# Fitting a nanobody to an HTH cro/C1-type domain

The target is an HTH cro/C1-type domain-containing protein, a member of a helix-turn-helix family known for binding DNA.

Target sequence: MNDLAQKIGHAIRTCRVDQKITQEKLALLCNIDRSYLGRIERGEVNITVLKLYEIAHMLEVEPQTLLPKA

Starting nanobody (VHH): QVQLQESGGGLVQAGGSLRLSCAASGRESSNLVFGWFRQAPGKEREFVTAITKRGRGQNYADSVKGRFTISRDNAKNTAYLQMNSLKPEDTAVYYCAGVDLRESSSRGPTFYWGQGTQVTVSS

Predicted complex (target, then binder):
Amino acid sequence: MNDLAQKIGHAIRTCRVDQKITQEKLALLCNIDRSYLGRIERGEVNITVLKLYEIAHMLEVEPQTLLPKA
Amino acid sequence: QVQLQESGGGLVQAGGSLRLSCAASGRESSNLVFGWFRQAPGKEREFVTAITKRGRGQNYADSVKGRFTISRDNAKNTAYLQMNSLKPEDTAVYYCAGVDLRESSSRGPTFYWGQGTQVTVSS
Repeated sequence: MNDLAQKIGHAIRTCRVDQKITQEKLALLCNIDRSYLGRIERGEVNITVLKLYEIAHMLEVEPQTLLPKA
Repeated sequence: QVQLQESGGGLVQAGGSLRLSCAASGRESSNLVFGWFRQAPGKEREFVTAITKRGRGQNYADSVKGRFTISRDNAKNTAYLQMNSLKPEDTAVYYCAGVDLRESSSRGPTFYWGQGTQVTVSS
């Protein structure tokens, strides 16, 4: 997968782990499978902007904090 | 040690409204993310909505966006689901869920669940 997907996935994973949130709990609250969240975090999926916002909402961060600099 | 009690379900005509409540009690019940899930007969339980502890983050399933609103009253340790413009396909048992996102799940449940409340929408 491309570099952007990996950077976004890494940011999501880092944010989740820093808050001590399991993949299972976050995935359920975002209405996705835990395995799919794992793929997102590894940069194996091109997520939509809407899905990024849902993830950011449950992590209680601004969505832009999960985006790399352009 | 969190206990959840749903209320407010019932029978309503299509186009009508209902408001569900979920009261949380027990130790650490003030730290919860609240969610609502539903299960129609013969179907798997599906996500409806969730609201974060501070209430700033909210997610909705596509099937309910614009019609359902989750809210919470932290002083009462209670979550609410306002359901408007109800359709027969909203008929289900609605379950309140509680999650402490920052707590390890190694010895406890992933989610705390209520007993469920029946919502029936007649055509």

Residues are numbered sequentially along each chain, not by an antibody scheme. The site spans two largely helical stretches of the target, Q19 to N31 and E54 to E62. It combines hydrophobic I21, L28, L29 and M58 with polar H57, positive K25 and negative E54, E60 and E62.

Every structure and binding outcome here is a computational prediction, not a measurement. Each round makes substitutions in the nanobody and compares the result with the reference, the best design so far.

## Position 59 and the CDR3 loop

Is the binder predicted to bind better or worse after N59L in CDR2? Far worse. The binder's N59 hydrogen-bonds to the backbone of target L29 and E54 and rests against E54 and M58. Leucine's side chain cannot make those bonds, which may be part of the cost, and the variant finds no reliable placement.

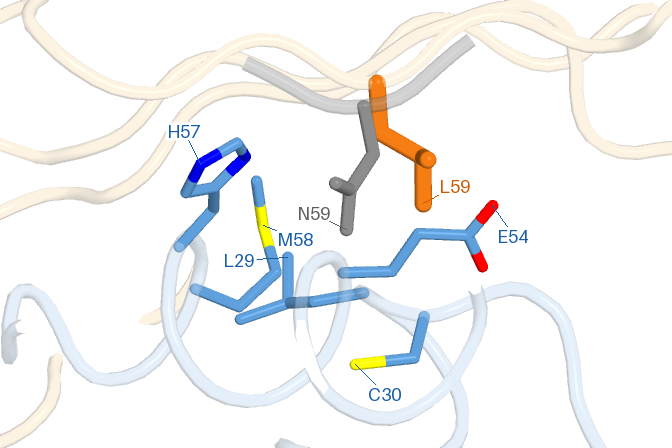
N59L near target L29, E54 and M58, with the old side chain gray, the new one orange and target residues blue. Each close-up shows one of several predicted models, with close polar atoms joined by dashes; some don't hold up in repeat predictions, and the text doesn't count them.

What is the expected impact of S105I, in CDR3, on binding strength? It decreases. The serine only grazes target T22, and isoleucine makes no lasting contact, so the added hydrophobic surface seems to have no partner. The binder's N59 also loses its bond to the backbone of target E54.

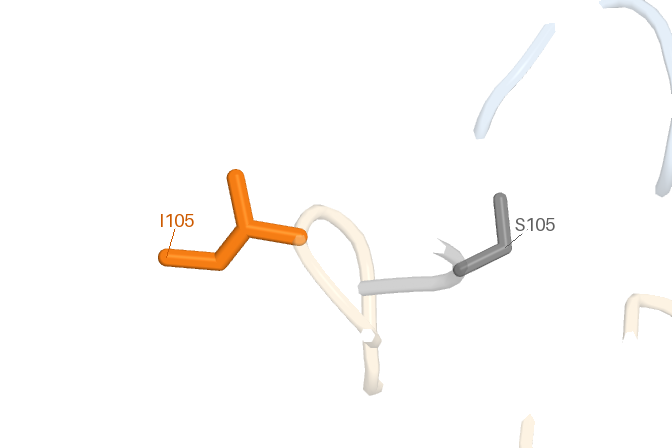
S105I, with the old binder laid onto the new pose and no target residue close enough to draw.

Do E103F and T110R, both in CDR3, undermine the reference's predicted binding? Yes, severely, and the modelled pose becomes uncertain. In the reference, E103 bonds through its backbone to target K25, while T110 brushes E24 and K25. Removing an acid and adding a base near a lysine could be unfavorable, but the two effects cannot be separated.

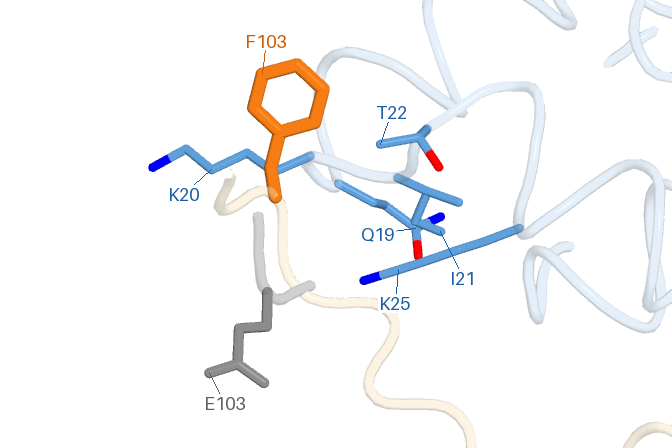
E103F near target K20, T22 and K25, with the variant laid onto the earlier design's pose.

Should N59I, together with F111V in CDR3, weaken or strengthen the modelled grip? Neither: it is essentially unchanged. I59 gives up the asparagine's hydrogen bonds but lies against target C30, E54 and M58. F111 touches target K25, L28 and L29, whereas valine reaches only L28. The binder's V99 gains contact with L29, and its K65 loses a salt bridge to E54.

Asparagine is therefore not indispensable at 59. Isoleucine may fit better than leucine, or F111V may offset a loss. Neither substitution is kept.

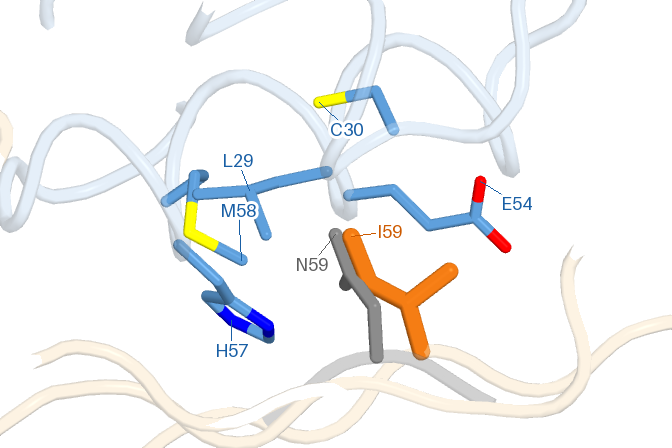
N59I beside target L29, C30, E54 and M58.

Which is predicted to bind more tightly, the E103Y variant or the reference? The reference, and the variant has no dependable pose. Tyrosine retains the backbone through which E103 bonds to target K25, so the cause may be the lost negative charge or a change in loop shape.

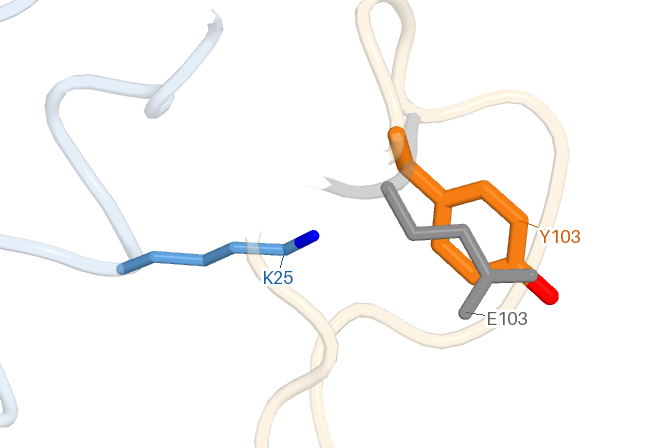
E103Y beside target K25.

## The CDR2 turn

Would G57L make predicted binding better or worse? Much worse, with no convincing placement. The binder's G57 lies just within reach of target H57 and M58. A leucine may be too large for this gap, or may distort the turn.

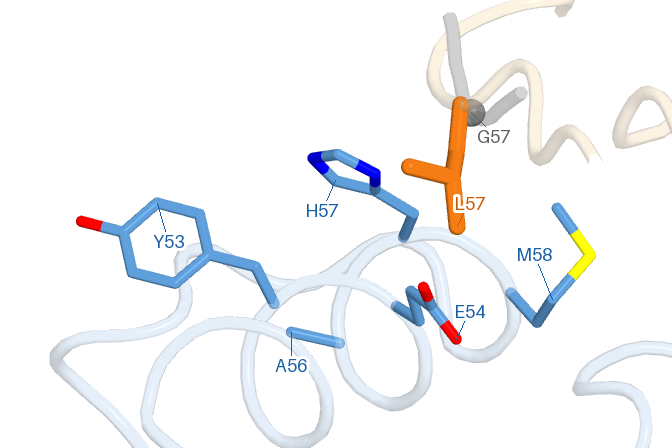
G57L near target E54, H57 and M58, with the variant laid onto the earlier design's pose.

How do T52V and E103R together affect computed binding strength? It falls sharply, and the pose is no longer well defined. The binder's T52 sits against target M58 and E60 and hydrogen-bonds to E60. Valine has a similar shape but lacks the hydroxyl. Meanwhile, E103R reverses a charge near target K25. Either could account for the loss.

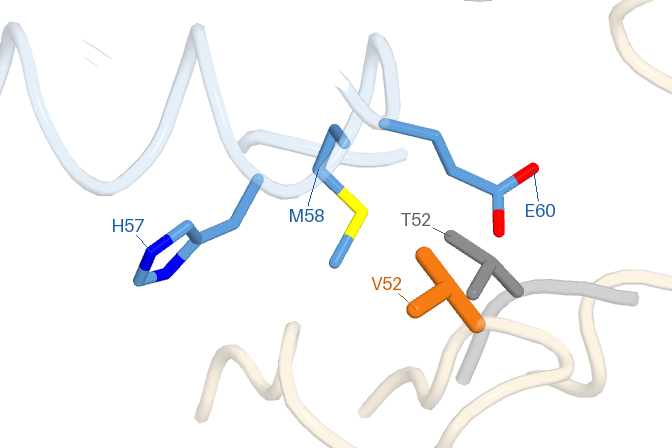
T52V beside target H57, M58 and E60.

Does G55R undercut what the reference is predicted to do well? No, it builds on it and becomes the new reference. Neither glycine nor arginine holds a steady target contact here, but other binder residues gain some. R54 makes a backbone hydrogen bond to target E60, N59 bonds to H57, and E103 settles against K20. Arginine may steady the turn, or its charge may suit the target's acidic E60 and E62.

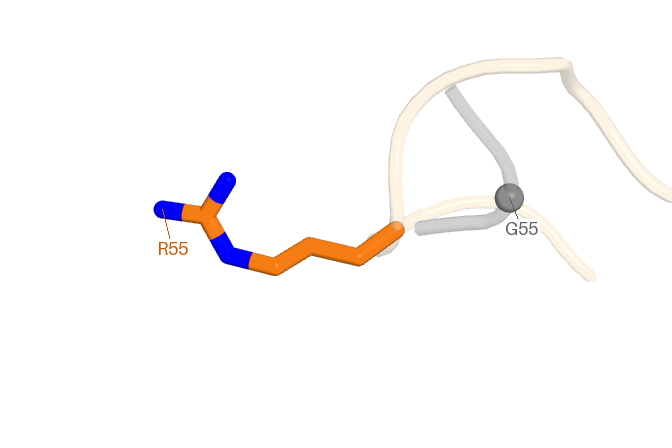
G55R, with no target residue close enough to draw.

## CDR3 and the helix around target K25

Are L101V and E103G expected to loosen or tighten the grip? They loosen it greatly, leaving no trustworthy pose. The binder's L101 covers target I21 and L29, and E103 leans on K20. Valine has less reach and glycine has no side chain, so both patches probably lose cover, though the share of each is unknown.

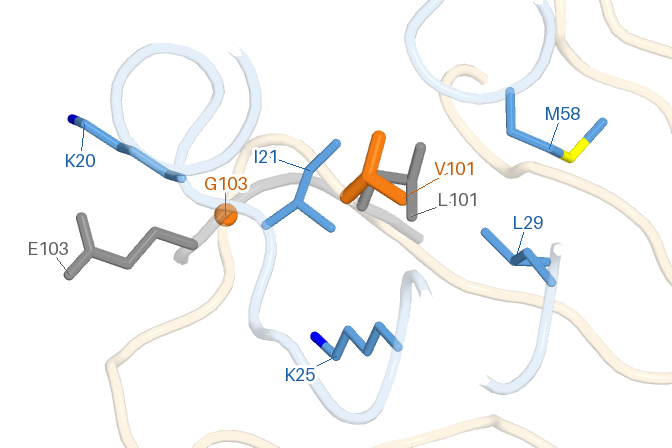
L101V and E103G near target K20, I21, K25 and L29.

Of the F111E variant and the reference, which should bind more tightly in the model? The variant, which is carried forward. Phenylalanine touches target K25 and L28, and glutamate keeps only L28. The binder's T110 now hydrogen-bonds to K25, while its K65 loses the salt bridge to target E54. An acid near K25 may be favorable, although E111 forms no salt bridge with it. As F111V also suggests, the ring appears dispensable.

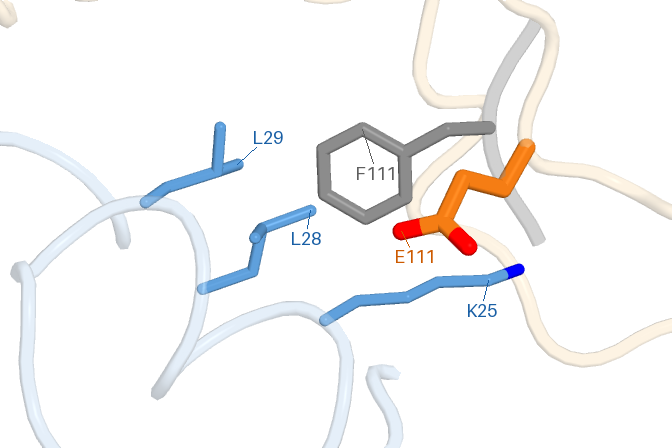
F111E beside target K25, L28 and L29.

## Positions 57 and 101 and their surroundings

Is predicted binding better or worse after G57Y? Far worse. Tyrosine rests on target H57, where glycine makes only glancing contacts with H57, M58 and E60. However, the binder's Q58 loses its backbone bond to H57, and N59 loses its bond to the backbone of target L29. The ring seems to displace its neighbors.

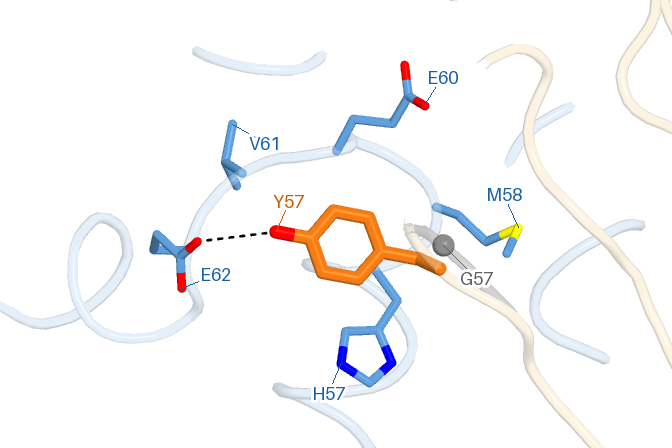
G57Y near target H57, M58 and E60.

What happens to computed binding strength when G57Y is paired with S106G in CDR3? It drops steeply. Position 106 has no steady contact as either serine or glycine. Y57 now lies against target E54, H57 and M58, yet the binder's Q58 and N59 both lose their bonds to H57, and N59 loses its bond to the E54 backbone. The extra packing apparently does not repay these hydrogen bonds.

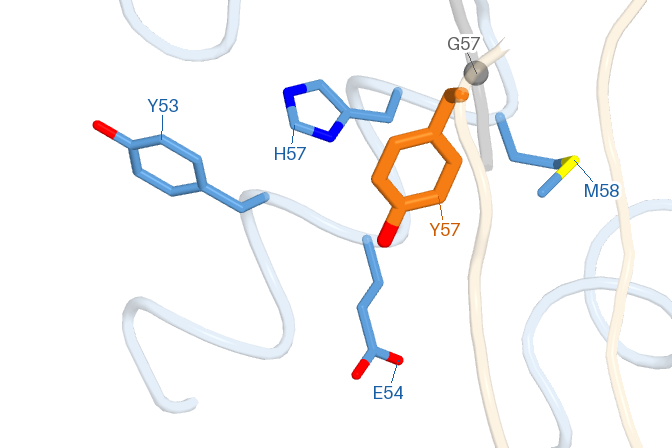
G57Y near target Y53, E54, H57 and M58.

Do G57T and L101M undermine the reference's predicted hold? No, they improve it greatly, and both enter the reference. Unlike glycine, T57 packs against target H57 and hydrogen-bonds to its backbone. M101 covers the same target residues as leucine: I21, K25 and L29. The binder's R55 now rests on target E60 and forms hydrogen bonds with it, while R56 loses its salt bridge to E62.

Threonine, small and polar, plausibly fits where leucine and tyrosine do not. Flexible methionine may also help, and this round cannot divide the credit.

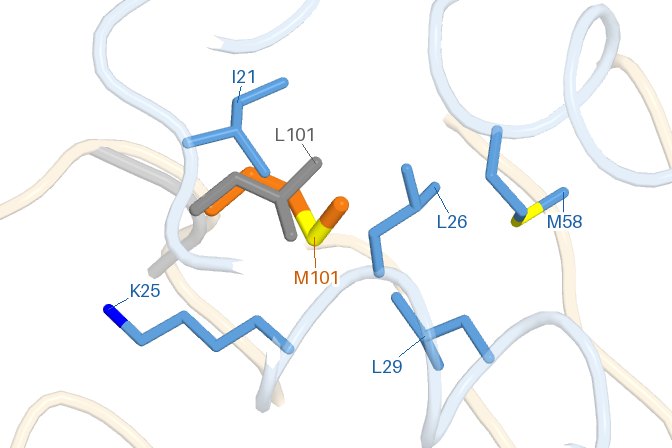
L101M beside target I21, K25 and L29.

Would A50L in CDR2, combined with M101G, weaken or strengthen the predicted grip? It weakens drastically, and no reliable pose emerges. The binder's A50 already touches target M58, so leucine may crowd that spot. Glycine at 101 removes the side chain covering target I21, K25 and L29. Either or both could be responsible.

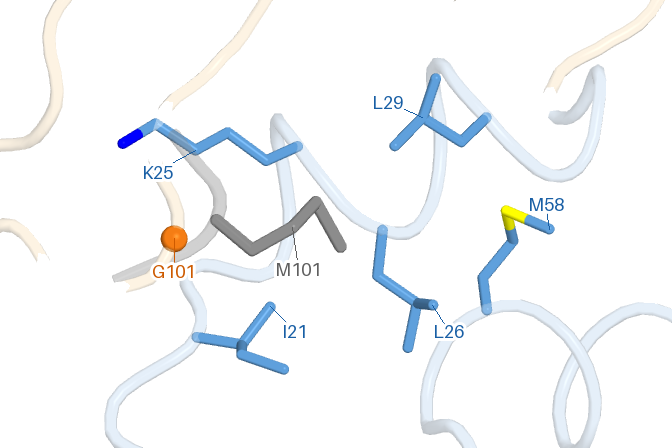
M101G near target I21, K25 and L29, with the variant laid onto the earlier design's pose.

Which has the tighter predicted binding, the R55G variant or the reference? The reference, by a wide margin. In this design, R55 hydrogen-bonds with target E60, lies against E60 and V61, and forms a salt bridge with E62. Glycine keeps no steady contact. A residue that arrives without touching the target can thus come to support the interface as the design changes.

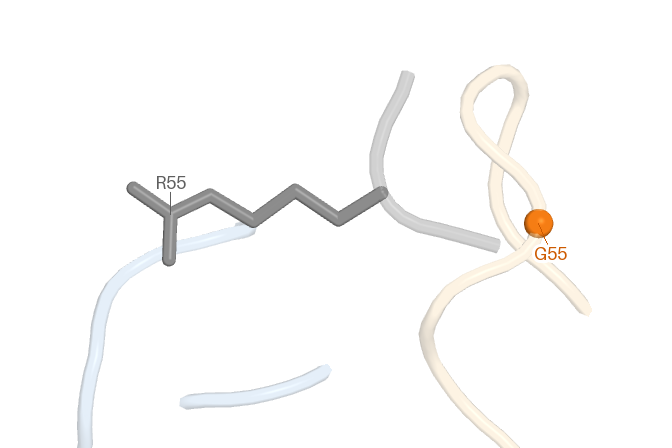
R55G, with the old binder laid onto the new pose and no target residue close enough to draw.

## Contacts with target K25, H57 and L29

Is the binder expected to do better or worse with T110K? Worse. Threonine hydrogen-bonds to target K25, whereas lysine only skims it. The substitution removes a bond and brings like charges together, a likely explanation for the decline.

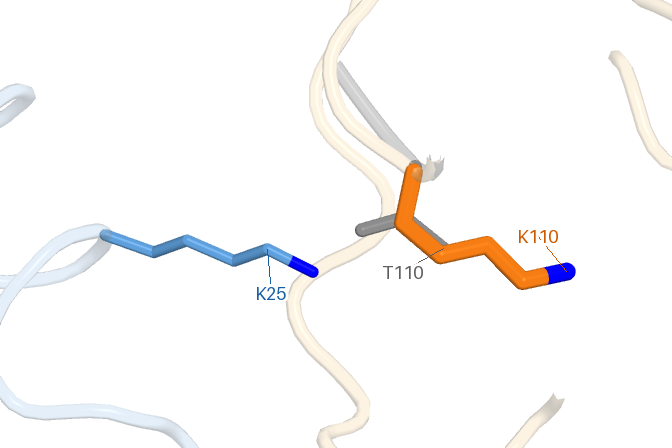
T110K beside target K25.

What does Q58M in the binder do to predicted binding strength? It stays about the same, so glutamine remains. Both residues hydrogen-bond to target H57 through their own backbone, which probably explains why the side chain matters little here.

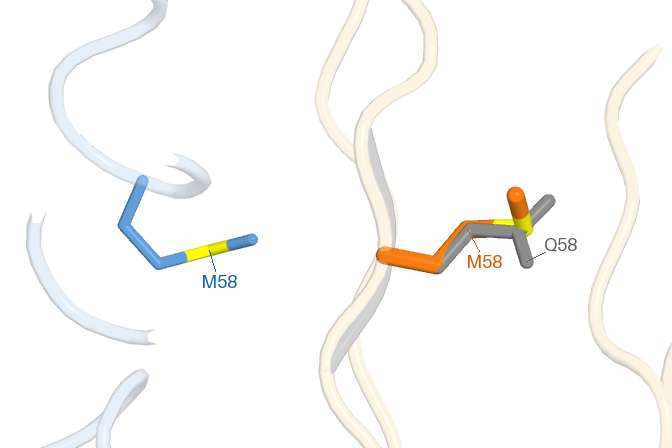
Binder Q58M beside the target's M58.

Does V33I, in CDR1, compromise the reference's modelled binding? Yes, badly. Both valine and isoleucine sit against target L29, so the contacts do not explain the result. One possibility is that the space cannot take an extra carbon.

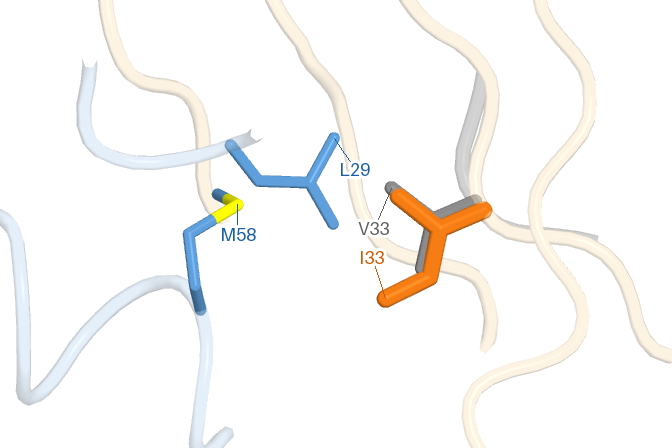
V33I beside target L29 and M58.

## What this target wants from a binder

The best design carries G55R, G57T, L101M and F111E. It is predicted to bind far better than the starting nanobody, with a confidently modelled interface.

Its sequence: QVQLQESGGGLVQAGGSLRLSCAASGRESSNLVFGWFRQAPGKEREFVTAITKRRRTQNYADSVKGRFTISRDNAKNTAYLQMNSLKPEDTAVYYCAGVDMRESSSRGPTEYWGQGTQVTVSS

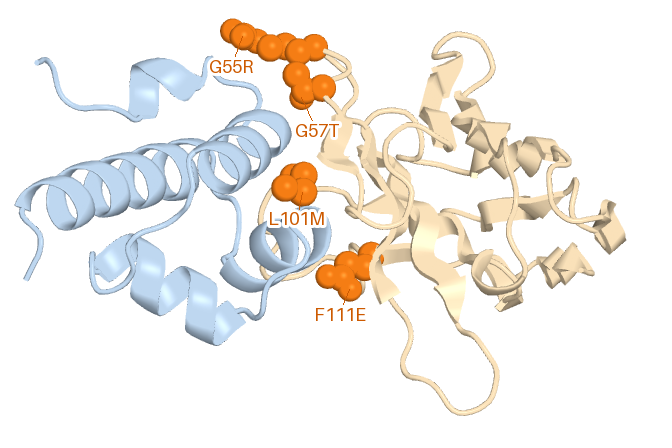
The whole final complex, with the target pale blue, the binder pale orange and the side chains that differ from the start as orange spheres.

The predictions favor closely fitted hydrophobic cover over target I21, L28, L29 and M58. The binder supplies it with V33, F37, F47, A50, V99 and a long side chain, methionine or leucine, at 101.

Around that cover, they favor polar partners. The binder's R54 and R55 meet acidic target E60 and E62, and the hydroxyl of T52 bonds to E60. Small, polar T57, the backbone of position 58 and N59 hold target H57, with N59 also bonding to the target backbone at L29 and E54. Target K25 suits the binder's T110 and the backbone of D100 and R102, with glutamates nearby at 103 and 111.

They disfavor leucine or tyrosine at binder position 57, leucine at 59, isoleucine at 33 or 105, glycine at 55 and lysine at 110. Every variant that replaces E103 or shortens 101 also fares worse, though mostly alongside another substitution. Overall, the predictions favor side chains that fit the available space and leave the neighboring hydrogen bonds intact.